Changing a nanobody against a helix-turn-helix protein

The starting design is a nanobody that sits across the helices and connecting loops of its target, a helix-turn-helix domain protein from Eubacteriales.

Starting nanobody: EVQLVESGGGVVQPGGSLRLSCAASGFTISKYLMYWYRQAAGIERELIASINGAGITGYVDSVKGRFTISRDNSENTMYLQMNSLRAEDTGLYYCARDRGDEYDDSAGRDDEFLYWGQGTLVTVSS

Target: MCERVKVSDAAKELGMSKQAVREHMRRGLFDIGDYIPKEKTGKKQDEFHIYRPKLDKHIGKVNIDLQ

Numbering runs sequentially along each chain, not by an antibody scheme. The binder's Leu33 and Tyr35 in CDR1 and Ser50 in CDR2 gather around target His24. CDR2 also reaches a hydrophobic patch around target Leu14, framework residues Leu47 and Val60 rest on target Leu29, and CDR3 meets target Ala20 and Arg27. All structures and outcomes here are computed, not measured, and real binding may differ.

What does Tyr59Met/Asp111Glu do as a first step? Binder Tyr59 in CDR2 only grazes target Gly28 and Leu29, while Asp111 in CDR3 has no lasting contact.

Prediction: Computed binding goes up sharply, and both changes are carried forward. Met59 forms a backbone-to-backbone hydrogen bond with target Leu29, and Glu111 still has no steady partner. Methionine may let the backbone settle closer, but neither change can be credited alone.

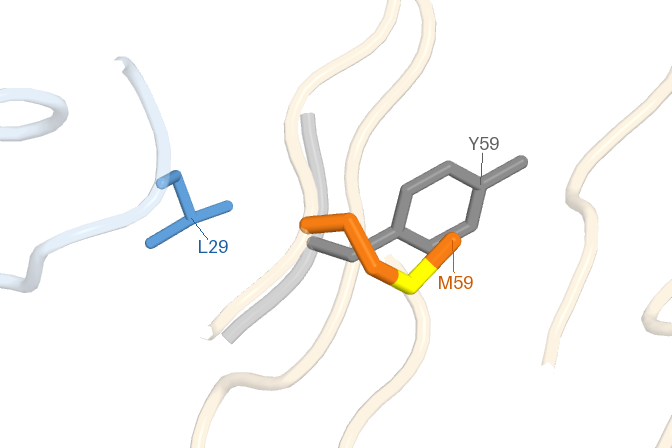
Tyr59Met beside target Leu29, with the old side chain in gray, the new one in orange and target residues in blue. Here and below, any dashes link polar atoms that lie close in one sampled model; the text counts only contacts that most of the models share.

How does Leu33Asn/Ile56Trp fare on this new base? Binder Leu33 lies against target Met16 and His24, and Ile56 in CDR2 nestles among target Leu14, Phe30 and Ile59.

Prediction: Predicted affinity falls steeply, and the pair is dropped. The variant cannot be placed reliably on the target. Polar asparagine may weaken one hydrophobic contact while bulky tryptophan crowds the other.

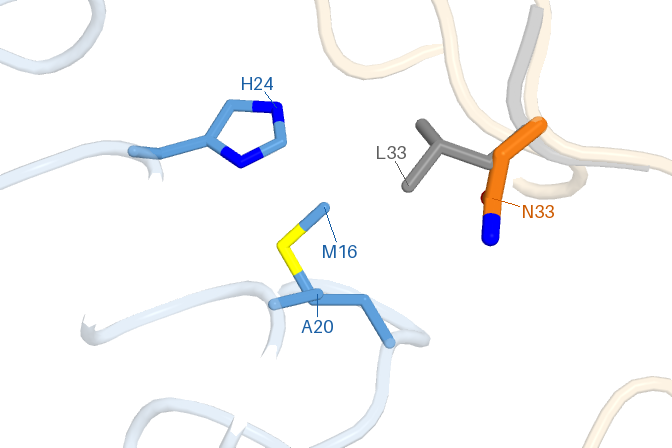
Leu33Asn overlaid on the earlier pose, with target Met16, Ala20 and His24.

What follows from Ser50Phe/Thr57Asn/Gly58Leu/Gly108Glu? Binder Ser50 hydrogen-bonds to target His24, and Gly58 brushes target Leu29 and Phe30. The backbones of binder Thr57 and Gly108 bond to target His58 and Arg27, respectively.

Prediction: The set is computed to be highly unfavorable and is discarded. No dependable bound arrangement emerges. Phenylalanine removes the serine hydroxyl, and the larger side chains may not fit where serine and glycine sit, though no single cause is isolated.

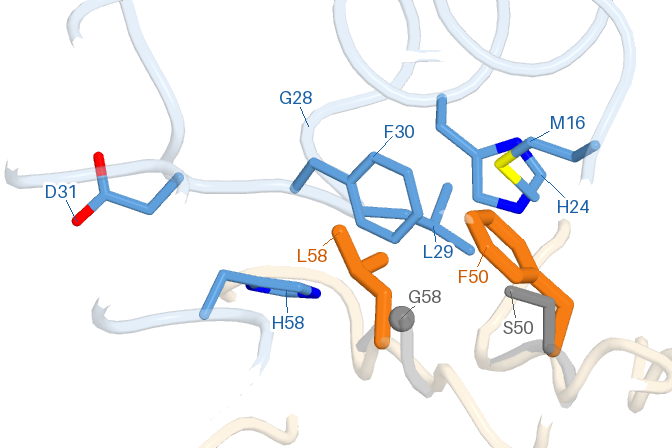
Ser50Phe and Gly58Leu overlaid on the earlier pose, near target His24, Leu29 and Phe30.

What about Ser50Gly alone? The binder's serine both touches target His24 and hydrogen-bonds to it.

Prediction: Computed binding goes down a long way, so Ser50 stays. The variant's position on the target is uncertain. Glycine cannot crowd anything, which suggests that the hydroxyl's bond matters, although added backbone flexibility could also contribute.

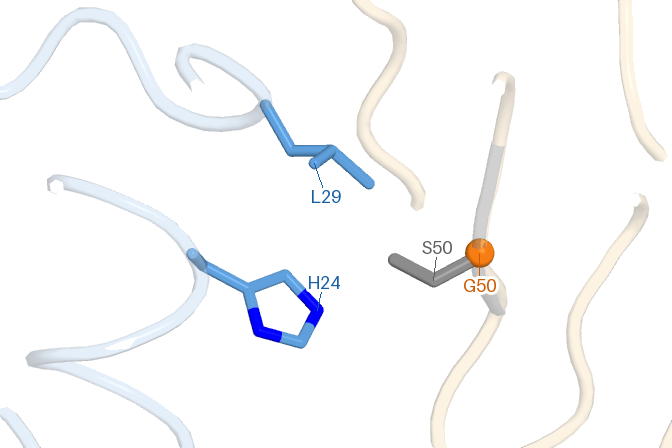
Ser50Gly overlaid on the earlier pose, with target His24 and Leu29.

Where does Ile56Asn lead? The binder's isoleucine contacts target Leu14, Phe30 and Ile59.

Prediction: There is a large fall in predicted affinity, and Ile56 is retained. No convincing complex is found. Asparagine is similar in size but polar, and this oily patch probably offers its amide little to replace the water it would shed.

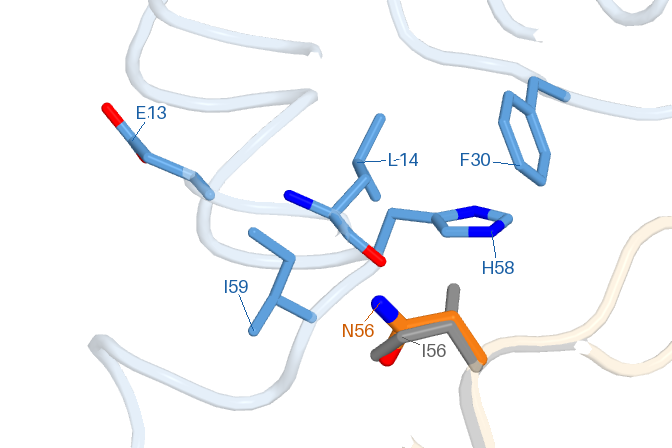
Ile56Asn overlaid on the earlier pose, among target Leu14, Phe30 and Ile59.

What happens next door with Thr57Tyr? Binder Thr57 hydrogen-bonds to target His58 through its backbone.

Prediction: The change is computed to be unfavorable and is not kept. The backbone bond survives and the ring reaches target Lys61 and Asn63. However, the binder shifts, gaining backbone bonds to target Asn63 while its Leu33 leaves target His24. The new contacts may not repay the disturbance at the center.

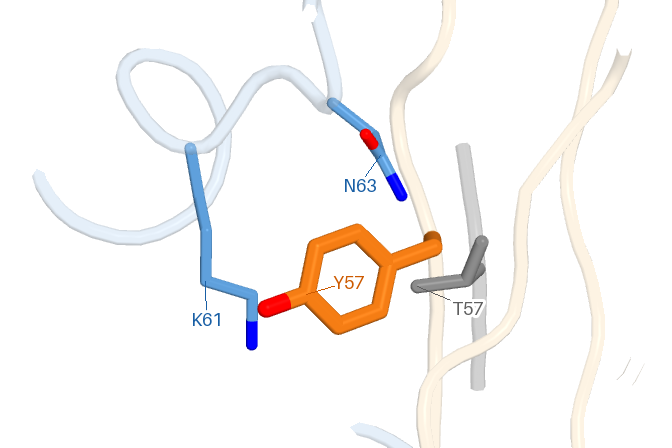
Thr57Tyr with target Lys61 and Asn63.

How does the same tyrosine behave within Ala54Val/Thr57Tyr/Ser106Lys/Ala107Val? Binder Thr57 has its bond to target His58, Ala54 and Ser106 skim target Leu14 and Gln19, respectively, and Ala107 rests on target Gln19 and Ala20.

Prediction: Predicted affinity falls, leaving the best design so far unchanged. The binder again moves, with Tyr57 keeping its backbone bond and leaning on target Asn63. Val54 just reaches target Val62, while Lys106 and Val107 make no steady contact. The tyrosine may be pulling the binder out of place, but the other changes could share the cost.

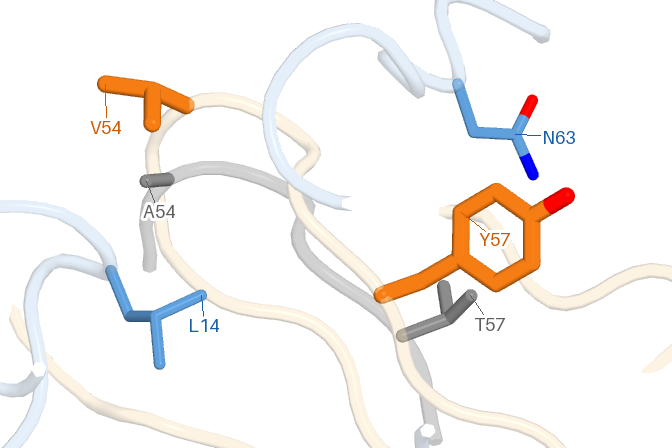
Thr57Tyr and Ala54Val with target Leu14 and Asn63.

What is the effect of Tyr35Gln/Arg109Asp? In the best design so far, Tyr35 only lightly meets target His24, while Arg109 in CDR3 hydrogen-bonds to target Gln19 and lies against Glu23.

Prediction: Computed binding goes down, and neither change is adopted. Gln35 still grazes target His24, and Asp109 bonds to target Gln19 through its backbone. The binder repositions, and its Leu47 trades target Arg27 for Glu23 and His24. Binder Leu33 loses target His24, and Thr57 loses its backbone bond. Replacing a positive charge with a negative one near target Glu23 is a plausible cause.

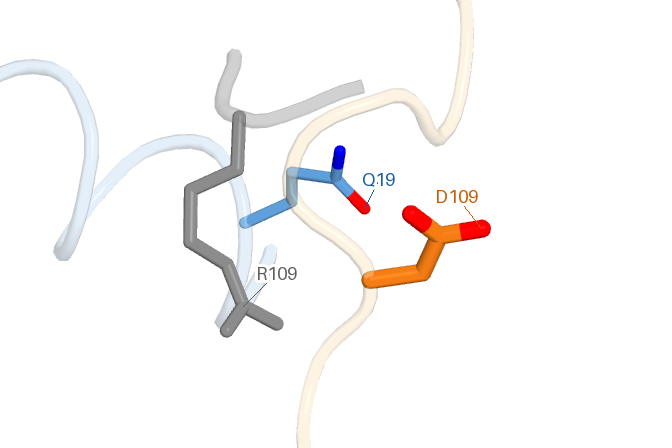
Arg109Asp with target Gln19, the earlier binder overlaid on the new pose.

And Met59Val/Arg109Asn? Binder Met59 has the backbone bond to target Leu29, and Arg109 meets target Gln19 and Glu23.

Prediction: This step is computed to be strongly unfavorable and is set aside. With no trustworthy pose, contacts cannot explain it. Branched valine might distort the backbone, or asparagine might be too short to stand in for arginine.

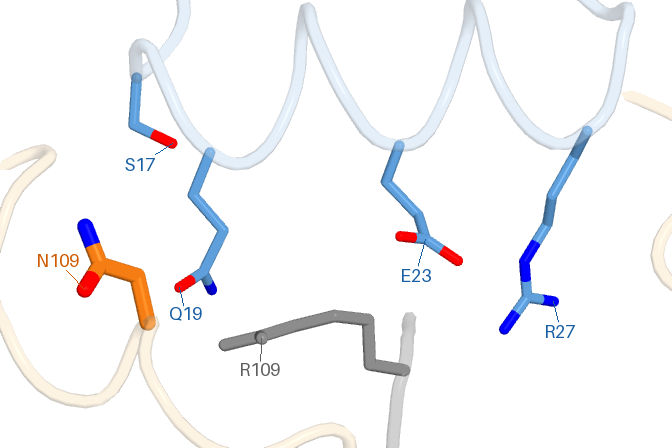
Arg109Asn overlaid on the earlier pose, near target Gln19, Glu23 and Arg27.

What does Ile56Val do where the binder's isoleucine meets target Leu14, Phe30 and Ile59?

Prediction: Predicted affinity falls, so isoleucine remains. Valine keeps target Leu14 and Phe30 but misses Ile59. Binder Leu33 also loses target Met16, although contacts appear with target Gly15 and Glu23. Valine costs less than asparagine, suggesting that hydrophobic character matters most here and size refines the fit.

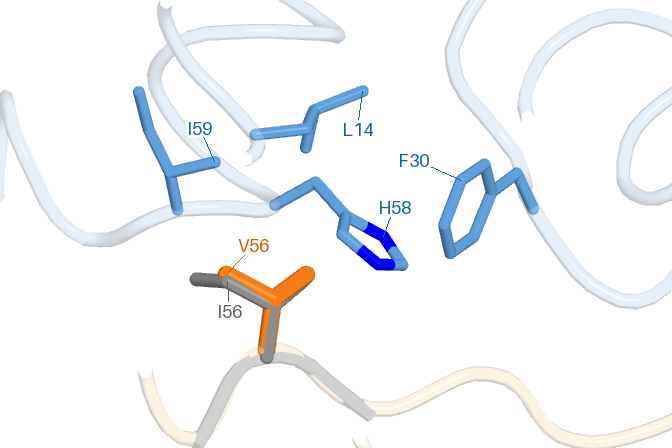
Ile56Val with target Leu14, Phe30, His58 and Ile59.

How does Asp110Tyr turn out? This aspartate in the binder's CDR3 has no consistent contact with the target.

Prediction: Predicted affinity rises, making this the best design so far. Tyr110 lies across target Gln19, Ala20 and Glu23, and the backbone of binder Tyr103 gains a hydrogen bond to target Gln19. The ring probably helps by covering the helix surface, and removing a negative charge near target Glu23 may help too.

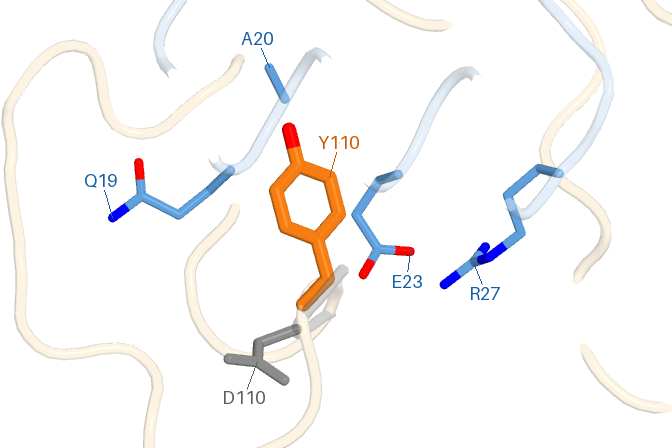
Asp110Tyr with target Gln19, Ala20, Glu23 and Arg27, the earlier binder overlaid on the new pose.

What comes of Leu33Lys/Ile56Trp/Thr57Gln/Gly58Tyr? Binder Leu33 contacts target Met16 and His24, and Ile56 now rests on target Leu14. Thr57 has its backbone bond to target His58, and Gly58 skims target Leu29 and Phe30.

Prediction: Computed binding goes down drastically, and the set is rejected. The binder finds no reliable placement. A charge in a largely nonpolar contact and two big rings in CDR2 are all possible reasons.

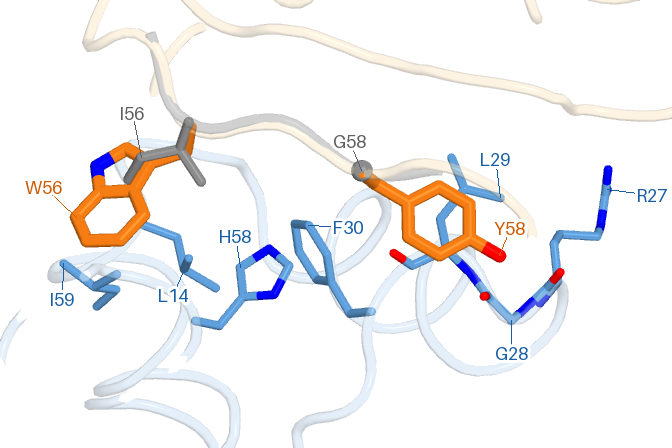
Ile56Trp and Gly58Tyr overlaid on the earlier pose, near target Leu14, Leu29, Phe30 and Ile59.

What about Asn52Ser/Met59Tyr, which restores the starting residue at binder position 59? Asn52 in CDR2 hydrogen-bonds to the backbone of target Leu14, and Met59 shares a backbone bond with target Leu29.

Prediction: The pair is computed to be favorable and is carried forward. Ser52 keeps the bond to target Leu14, while Tyr59 only brushes target Gly28 and Leu29. Binder Glu102 gains contact with target Lys18, and Tyr103 loses its bond to target Gln19. The shorter serine may allow a closer fit. Its effect is not isolated, but the Met59 bond appears dispensable in this setting.

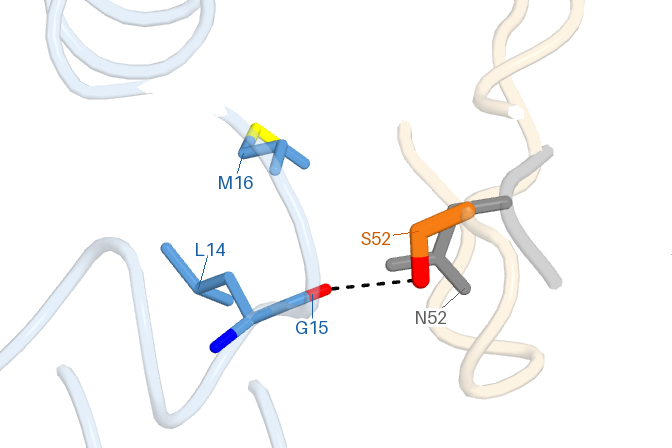
Asn52Ser with target Leu14, Gly15 and Met16.

How does Leu33Val/Tyr35Arg/Ile56Glu/Tyr110Phe compare? Binder Leu33 touches target Met16 and, together with Tyr35, target His24. Ile56 sits on target Leu14 and Ile59, and Tyr110 on target Gln19 and Glu23.

Prediction: Predicted affinity falls far below that of the best design so far, and nothing is kept. The complex is too uncertain to read. Glutamate facing the hydrophobic patch is a likely liability, though the changes around target His24 may add to it.

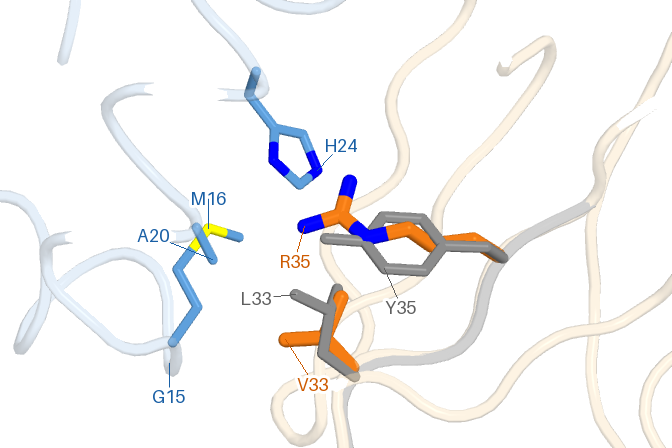
Tyr35Arg and Leu33Val overlaid on the earlier pose, near target Met16, Ala20 and His24.

Where does Ala54His/Asp101Thr/Tyr103Gly/Tyr110Phe take the design? In CDR2, Ala54 grazes target Leu14 and Gly15. In CDR3, Asp101 skims target Ser17, Tyr103 leans on target Gln19, and Tyr110 covers target Gln19 and Glu23.

Prediction: Computed binding goes up, and all four changes are adopted. His54 settles against target Leu14 and Gly15 and hydrogen-bonds to the backbone of target Glu13. Gly103 makes a backbone bond to target Gln19, while Thr101 and Phe110 keep their predecessors' contacts. Binder Asp105 exchanges contact with target Gln19 for a salt bridge to target Arg26, and Tyr35 loses its packing against target His24. Histidine's reach and a more pliable CDR3 may both contribute.

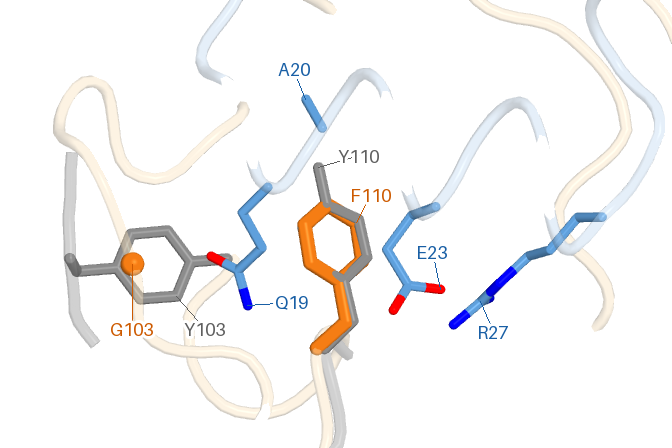
Tyr110Phe and Tyr103Gly with target Gln19, Ala20, Glu23 and Arg27.

What does Phe110Tyr do by itself? The binder's phenylalanine lies on target Gln19 and Glu23.

Prediction: Predicted affinity is essentially unchanged, and Phe110 stays. Tyrosine covers the same residues, and binder Tyr35 regains target His24. The ring seems to do the work, with the hydroxyl adding little.

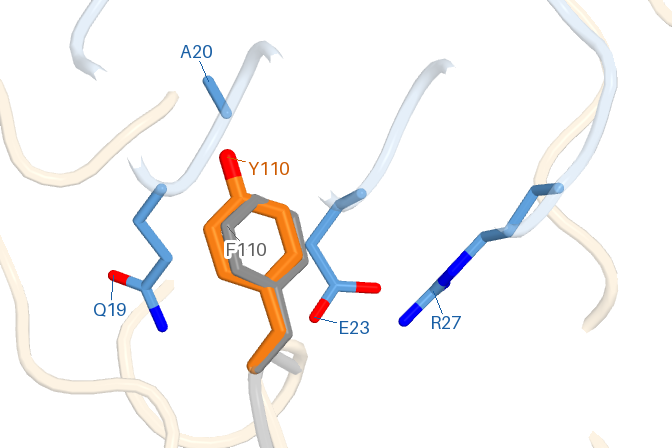
Phe110Tyr with target Gln19, Ala20, Glu23 and Arg27.

The best design overall carries Asn52Ser/Ala54His/Asp101Thr/Tyr103Gly/Asp110Phe/Asp111Glu. Its interface is confidently modelled, and its predicted affinity is far above that of the start.

Final nanobody: EVQLVESGGGVVQPGGSLRLSCAASGFTISKYLMYWYRQAAGIERELIASISGHGITGYVDSVKGRFTISRDNSENTMYLQMNSLRAEDTGLYYCARDRGTEGDDSAGRFEEFLYWGQGTLVTVSS

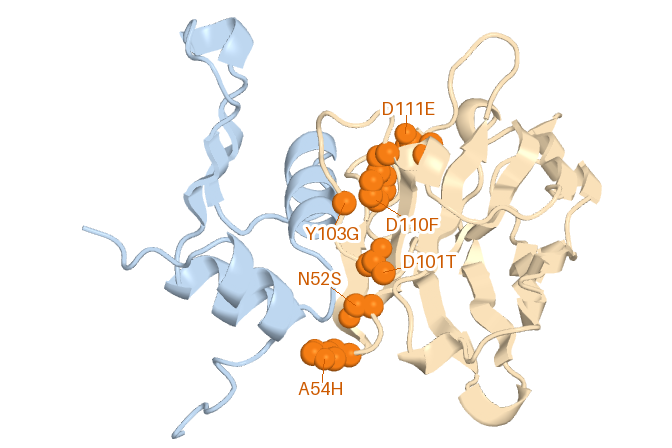
The whole final complex, with the target in pale blue, the binder in pale orange and side chains that differ from the start as orange spheres.

Against this target, the predictions favor a snug core. The clearest preferences are binder Ser50, a small hydrogen-bonding partner for target His24, and Ile56, a medium-sized hydrophobic side chain for the patch around target Leu14 and Ile59. Binder Leu33 covers target Met16 and His24, Leu47 and Val60 cover target Leu29, and the Thr57 backbone holds target His58.

Around that core, they favor an aromatic ring, phenylalanine or tyrosine, at binder position 110 over target Gln19 and Glu23. Binder Ser52, His54 and Gly103 supply hydrogen bonds, though each is tested only alongside other changes. Acidic residues suit the target's arginines: in the final model, binder Asp105 pairs with target Arg22 and Arg26, despite lying near target Glu23, and Glu111 pairs with target Arg27.

The predictions argue against removing the binder's serine at 50, making position 56 smaller or polar, and putting tyrosine at 57. Less certainly, because the evidence comes from combined changes, they also disfavor replacing Leu33 or Arg109 and adding bulk at binder positions 50, 56 or 58.